The target was FliS, a bacterial chaperone that binds flagellin before its export to the growing flagellum.

Target sequence: MKTSQAIMAFSQSEKVKTSLICASQSLELLAGMPFTEKEGAQKVIRMNIEMMRQEIQLARNLTGDELWDEIEKNISRAVVMIDSGVAPEAVVHLTQALSQVTSIGHRSMTVLKEEGLL

The binder was a nanobody of 122 residues, with this starting sequence: QVQLVESGGGVVQPGRSLRLSCAASGFTSNIHLLGWYRQAPGKQRELVASILIRLRYINYADSVKGRFTISRDNSKNTMYLQMNSLKPEDTAVYYCATLEIFPEILDPIWHWGQGTQVTVSS

Backbone model:
Amino acid sequence: MKTSQAIMAFSQSEKVKTSLICASQSLELLAGMPFTEKEGAQKVIRMNIEMMRQEIQLARNLTGDELWDEIEKNISRAVVMIDSGVAPEAVVHLTQALSQVTSIGHRSMTVLKEEGLL
Amino acid sequence: QVQLVESGGGVVQPGRSLRLSCAASGFTSNIHLLGWYRQAPGKQRELVASILIRLRYINYADSVKGRFTISRDNSKNTMYLQMNSLKPEDTAVYYCATLEIFPEILDPIWHWGQGTQVTVSS
């Protein structure tokens, strides 16, 4: 992995990791909300996930790592579940994506530490 | 510190059953997921079954639905995977896993056991 790619992979993995955690926590809040308030919360969560998909696409373009394509697939599955009203299954897919993003972050962080940049 | 120890793996004939156990210690209140993953030679690690703790939601991979059952004994801090109707395709190293999420710092921490080999040979 080139140093420039490691910098980009680390930066994007941290952004997406944070977004995944926020989305998962927000969906847990949604599950506990009164029935009459769920629609509004779902729309806000949906918008935040769409913003995260833009960061995933940027990470794919900047690094060329095909694992970002698999991450995107899990985000798409999560969106289908949210739109279908099945928040727990959406969290399953977001957690799978989190595992993959964490793997990218660990690899890139190792490279940067070995080069004295972290 | 979280520690996970798997047991119950072995060599069995197709169609037989095995029960895996995962003894866990050192958990905090930040547990998001308890699960079983597996990795066959030359393949990526894949989810087999999981429990999303706060949502009380159990998920299974399509390849194991109806054959495998995840459960836990809260009094023993032990998670189980009952594997029935085993197939050669189930041959893999099985890992117990947990995910803690610390919301204050938005940090996920994965914990993995050392793995237990399951071999289903015809």

The site on FliS was a helical surface formed by two stretches of the chain, E14 to A31 and P88 to T102. It mixed nonpolar side chains, such as I21, V91, V92 and L98, with polar ones, such as T95 and the acidic E28 and E89. All structures and outcomes described here were computed, not measured. Each design was made from, and compared with, the best one so far, called the current lead.

## Design 1: I101V

I101V was predicted to bind far more weakly than the current lead, which was still the starting nanobody. Binder residue I101, in the CDR3 loop, had rested against target I21. Valine is similarly nonpolar but one carbon smaller, so it may have fallen short of that partner. The variant could not be placed reliably on FliS, which left this explanation untested, and isoleucine was kept.

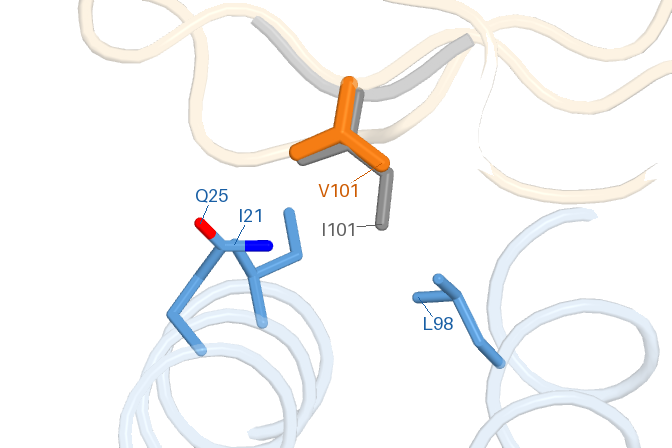
I101V overlaid on the earlier design's pose, with the old side chain in gray, the new one in orange, and target I21, Q25 and L98 in blue. Dashes in these pictures mark polar contacts in a single prediction; the text counts only contacts that most of the models share.

## Design 2: Y57H

The Y57H variant's affinity for FliS was estimated to be lower than that of the current lead. In the binder's CDR2, Y57 had lain across target P88, E89 and V92, whereas no dependable binding arrangement emerged with histidine. A smaller, more polar ring was probably a poorer cover for the proline and valine. The mutation was dropped.

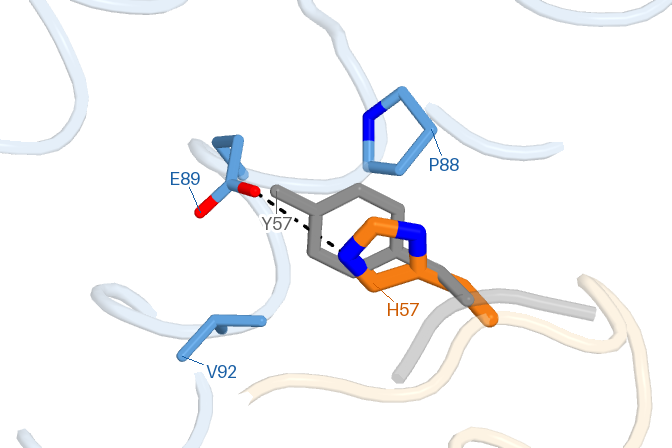
Y57H beside target P88, E89 and V92.

## Design 3: D107W

With the current lead as the baseline, D107W raised the predicted affinity for FliS. The aspartate in CDR3 had only grazed target K17 and I21, and the tryptophan made similarly light contact with target E14 and I21, so the contacts alone did not explain the gain. Removing a negative charge near E14, or offering a broad ring to the helix, may have helped. This design became the current lead.

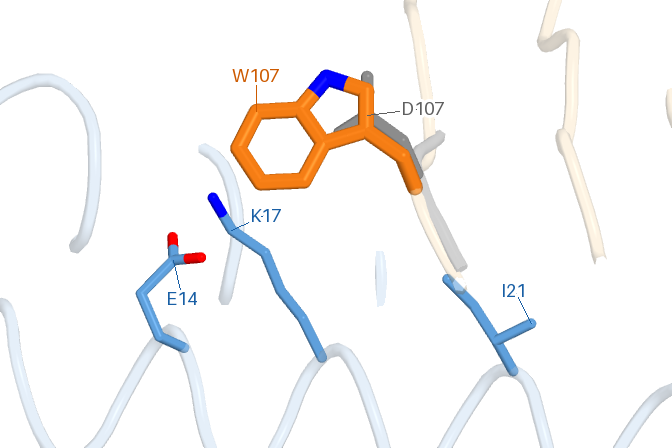
D107W with target E14, K17 and I21.

## Design 4: Y57F and L106I

With Y57F and L106I, the binder's modelled hold on FliS loosened greatly. In the current lead, binder Y57 both covered target P88, E89 and V92 and formed a hydrogen bond to E89, while L106 in CDR3 nestled against target T18, I21 and C22. The variant gave no trustworthy complex.

Phenylalanine lacks the hydroxyl of tyrosine, and isoleucine branches closer to the backbone than leucine. Either change could have disturbed the fit, but their effects could not be separated. Neither was kept.

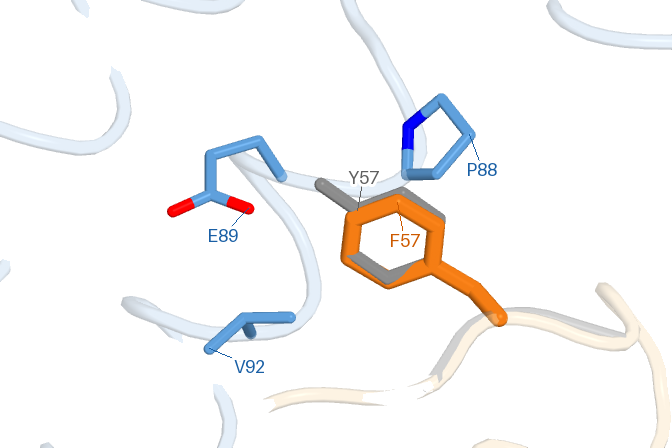
Y57F overlaid on the earlier design's pose, near target P88, E89 and V92.

## Design 5: P108N

Variant P108N behaved in the predictions as a severely compromised binder. P108, in CDR3, had sat against target K17, I21 and L98, touching both stretches of the site. With asparagine, the nanobody's placement became uncertain. A polar amide was plausibly a poor match for the isoleucine and leucine, which offer no side-chain hydrogen bonds to repay its loss of water. The current lead was unchanged.

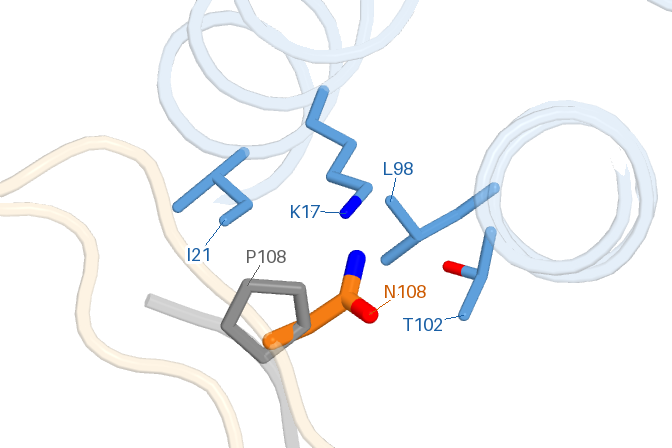
P108N superimposed on the earlier design's pose, with target K17, I21, L98 and T102.

## Design 6: W107Y

Set against the current lead, W107Y was much weaker in computed binding. Binder W107 had only brushed target E14 and I21, yet the tyrosine variant had no well-defined position on FliS. Such light contacts did not account for so large a loss, although the result suggested that an aromatic ring alone was not enough here. Tryptophan stayed.

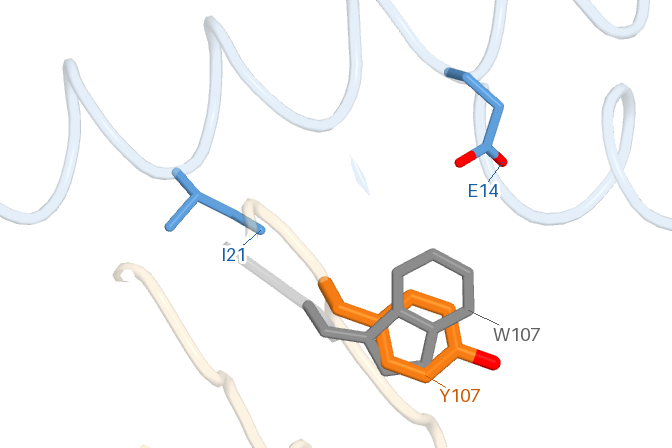
W107Y laid over the earlier design's pose, beside target E14 and I21.

## Design 7: W107S

The affinity of the W107S variant was estimated to be far below that of the current lead. Serine replaced the large ring that had skimmed target E14 and I21 with a short polar group, and no reliable complex was obtained. Taken with the aspartate and tyrosine results, this hinted that the size or shape of tryptophan mattered, perhaps partly to the conformation of CDR3. The mutation was discarded.

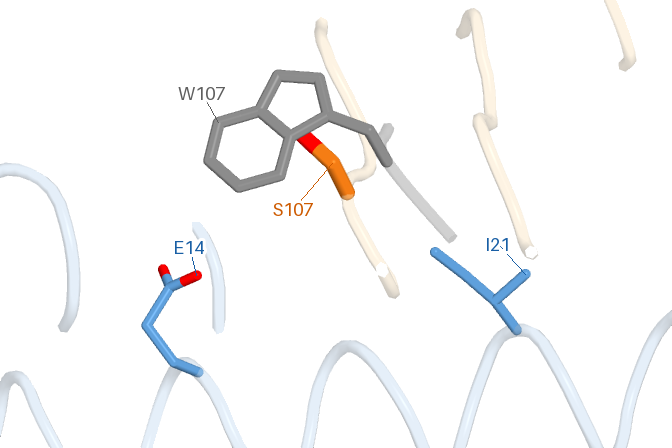
W107S overlaid on the earlier design's pose, next to target E14 and I21.

## Design 8: H32F and W110E

Relative to the current lead, H32F and W110E together sharply lowered the predicted affinity. Binder H32, in CDR1, had formed a hydrogen bond to target T95, and binder W110, in CDR3, had leaned on target S99 and T102. The variant's placement was too uncertain to show new contacts.

The phenylalanine side chain could not reproduce the hydrogen bond, and glutamate put a charge where a broad ring had been. Either or both may have caused the loss, and both were dropped.

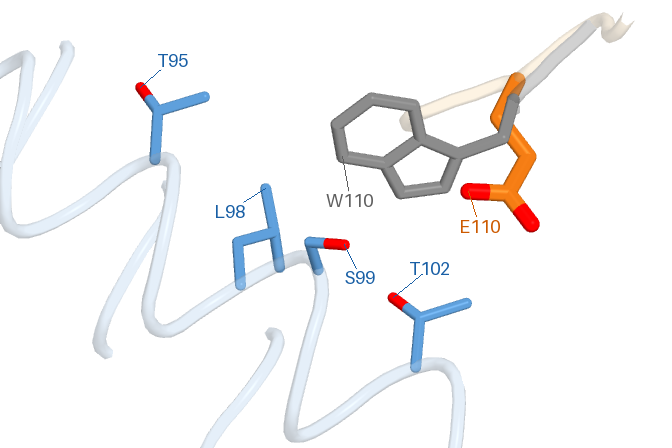
W110E superimposed on the earlier design's pose, with target T95, L98, S99 and T102.

## Design 9: Y57G and P108Q

With Y57G and P108Q, the binder's grip on FliS was predicted to slacken markedly. Glycine removed the side chain that had covered target P88, E89 and V92 and hydrogen-bonded to E89. Glutamine brought a longer, polar side chain to the spot where proline had met target K17, I21 and L98. No convincing bound arrangement remained. Both mutations resembled earlier unfavorable ones, but the loss could not be assigned to either, and neither was carried forward.

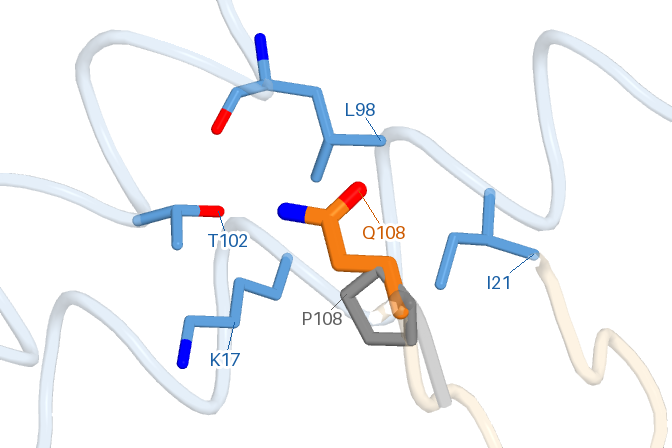
P108Q laid over the earlier design's pose, near target K17, I21, L98 and T102.

## Design 10: L33F and W110F

The variant carrying L33F and W110F was modelled as an improved binder. In CDR1, L33 had scarcely reached target T95, whereas F33 packed against it. In CDR3, W110 had contacted target S99 and T102, while the smaller F110 lay against T95, L98 and S99.

The effects spread beyond the mutated positions. Binder H32 lost its hydrogen bond to target T95, but the framework residues Y37 and L47 came to rest on target Q96, with Y37 also forming a hydrogen bond to it. The two phenyl rings may have let the nanobody settle more closely along this helix, though neither could be credited alone. Both joined W107 in the current lead.

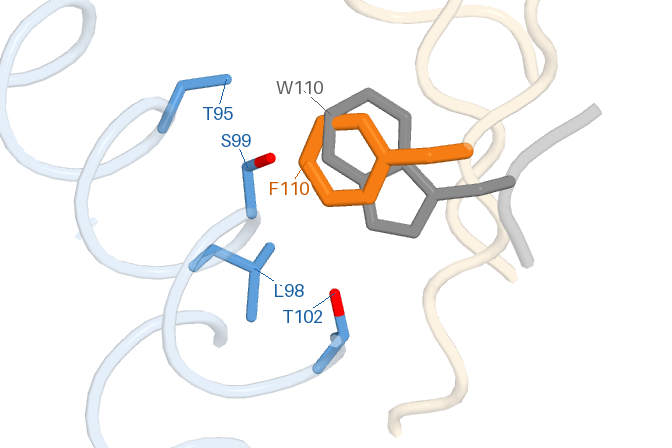
W110F with target T95, L98, S99 and T102.

## Design 11: I31V

I31V and the current lead were about equivalent in predicted binding. Neither isoleucine nor valine at this CDR1 position made a persistent contact with FliS. The same substitution had been costly at binder position 101, which did touch the target, so the importance of a single carbon seemed to depend on where it sat. The current lead kept I31.

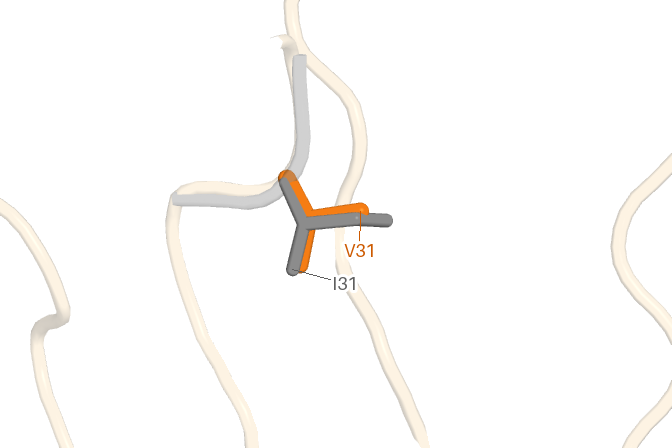
I31V, with no target residue close enough to be drawn.

## Design 12: Y57T

The Y57T variant's estimated affinity was much lower than that of the current lead. Threonine still touched target P88, but it gave up the tyrosine's packing against E89 and V92 and its hydrogen bond to E89. Binder Y37 also stopped packing against target Q96. The short side chain apparently could not span this patch, even though it too carried a hydroxyl. Tyrosine was retained.

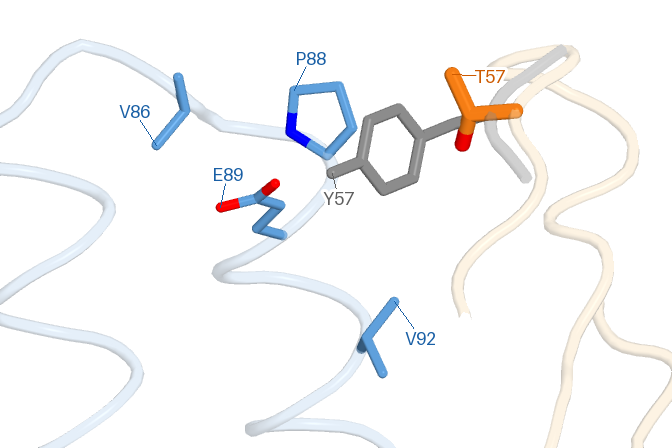
Y57T near target V86, P88, E89 and V92.

## Design 13: P108A

Taking the current lead as the baseline, P108A increased the computed affinity. Alanine preserved the proline's contacts with target I21 and L98 and gave up the one with K17. Nearby, binder L106 shifted its packing from target I21 to T18.

The proline ring was therefore dispensable in this background. A small nonpolar side chain may have suited the space better than the amides tried in earlier designs, while also letting CDR3 adjust. A108 was carried forward into the current lead.

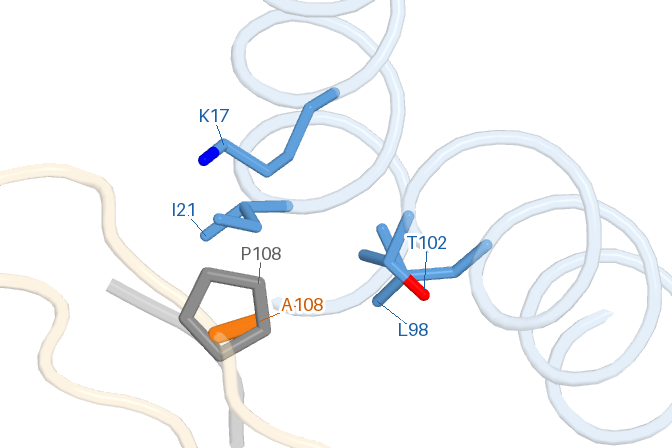
P108A beside target K17, I21, L98 and T102.

## Design 14: F33E

With F33E, the binder's predicted hold on FliS loosened. Glutamate replaced the ring's packing against target T95 with a hydrogen bond, and binder L99 gained contact with that threonine. However, binder F110 lost its own contact with T95, and binder Y37 lost both its packing and its hydrogen bond to target Q96. The new interactions seemingly did not repay the disruption around them, and F33 stayed.

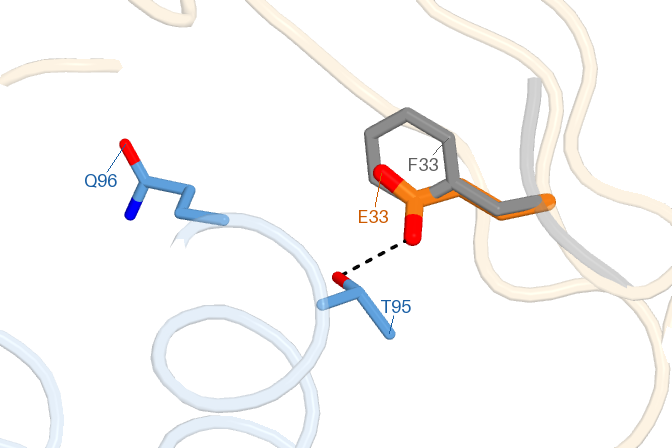
F33E with target T95 and Q96.

## Design 15: F33Y

Variant F33Y behaved as a poorer binder in the modelling. Tyrosine lay against target T95 just as phenylalanine had, so the contacts did not explain the decline. One possibility was that the added hydroxyl became partly buried without finding a partner. The mutation was not kept.

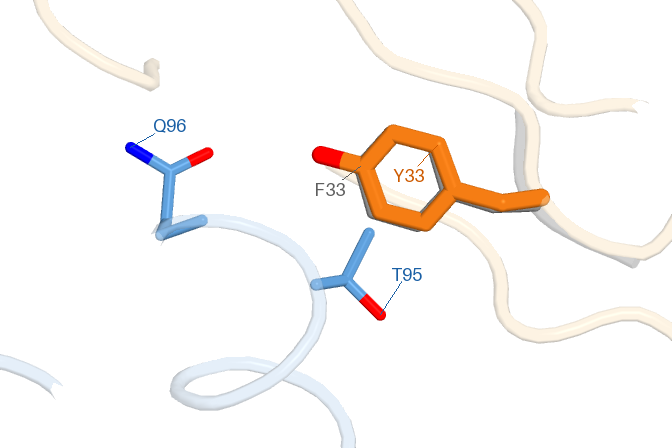
F33Y next to target T95 and Q96.

## Design 16: Y57K

Compared with the current lead, Y57K was predicted to bind more weakly. Lysine lay along target E89 and formed a salt bridge with it, but did not reproduce the tyrosine's contacts with P88 and V92. Binder L52 and L55 also lost touch with target P88. Pairing the charges was apparently worth less than covering the neighboring nonpolar surface, and Y57 remained.

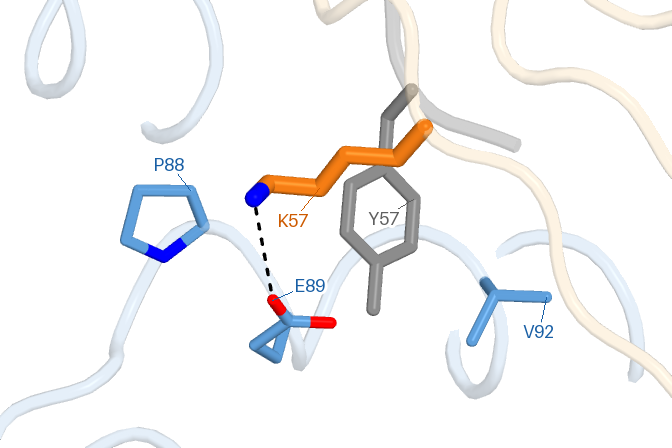
Y57K beside target P88, E89 and V92.

## The resulting nanobody

The best design overall was design 13, which carried L33F, D107W, P108A and W110F. It was predicted to bind far better than the starting nanobody, and its interface was modelled with confidence.

Final sequence: QVQLVESGGGVVQPGRSLRLSCAASGFTSNIHFLGWYRQAPGKQRELVASILIRLRYINYADSVKGRFTISRDNSKNTMYLQMNSLKPEDTAVYYCATLEIFPEILWAIFHWGQGTQVTVSS

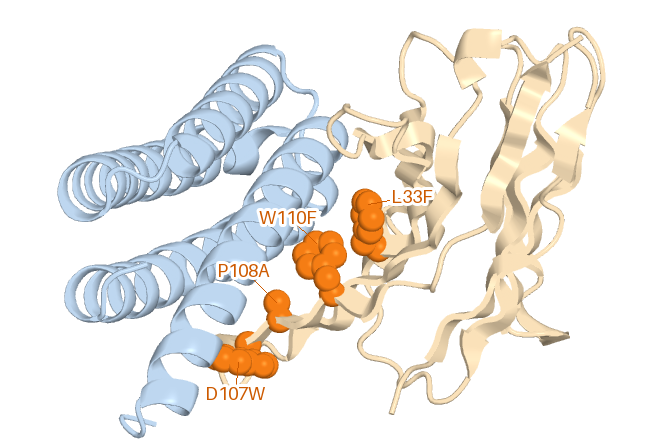
The whole final complex, with FliS in pale blue, the nanobody in pale orange, and the side chains that differ from the start as orange spheres.

## What FliS wanted from a binder

In CDR2, the predictions favored tyrosine at position 57, where it both covered target P88 and V92 and hydrogen-bonded to E89. Histidine, threonine and lysine each did worse, as did the double mutants containing phenylalanine or glycine. Binder L52, L55 and N59 extended the packing over target P88, V91 and V92, and binder R54 formed a salt bridge with target E28, although these binder positions were never varied.

Around target T95, the predictions favored phenylalanines at binder positions 33 and 110, introduced as a pair and accompanied by framework Y37 and L47 against target Q96. Along the other stretch, they favored tryptophan at binder position 107, which finally rested on target E14 and K17, and alanine at 108, against target I21 and L98. Binder L106 supplied contact with target T18, and isoleucine was preferred to valine at binder position 101.

The mutations to avoid, by these predictions, were those that put a charge or hydroxyl at binder position 33, an amide at 108, or a smaller side chain in place of Y57 or W107. Overall, the modelled site favored well-fitted aromatic and nonpolar side chains, and a new hydrogen bond or salt bridge did not compensate when the surrounding packing was lost.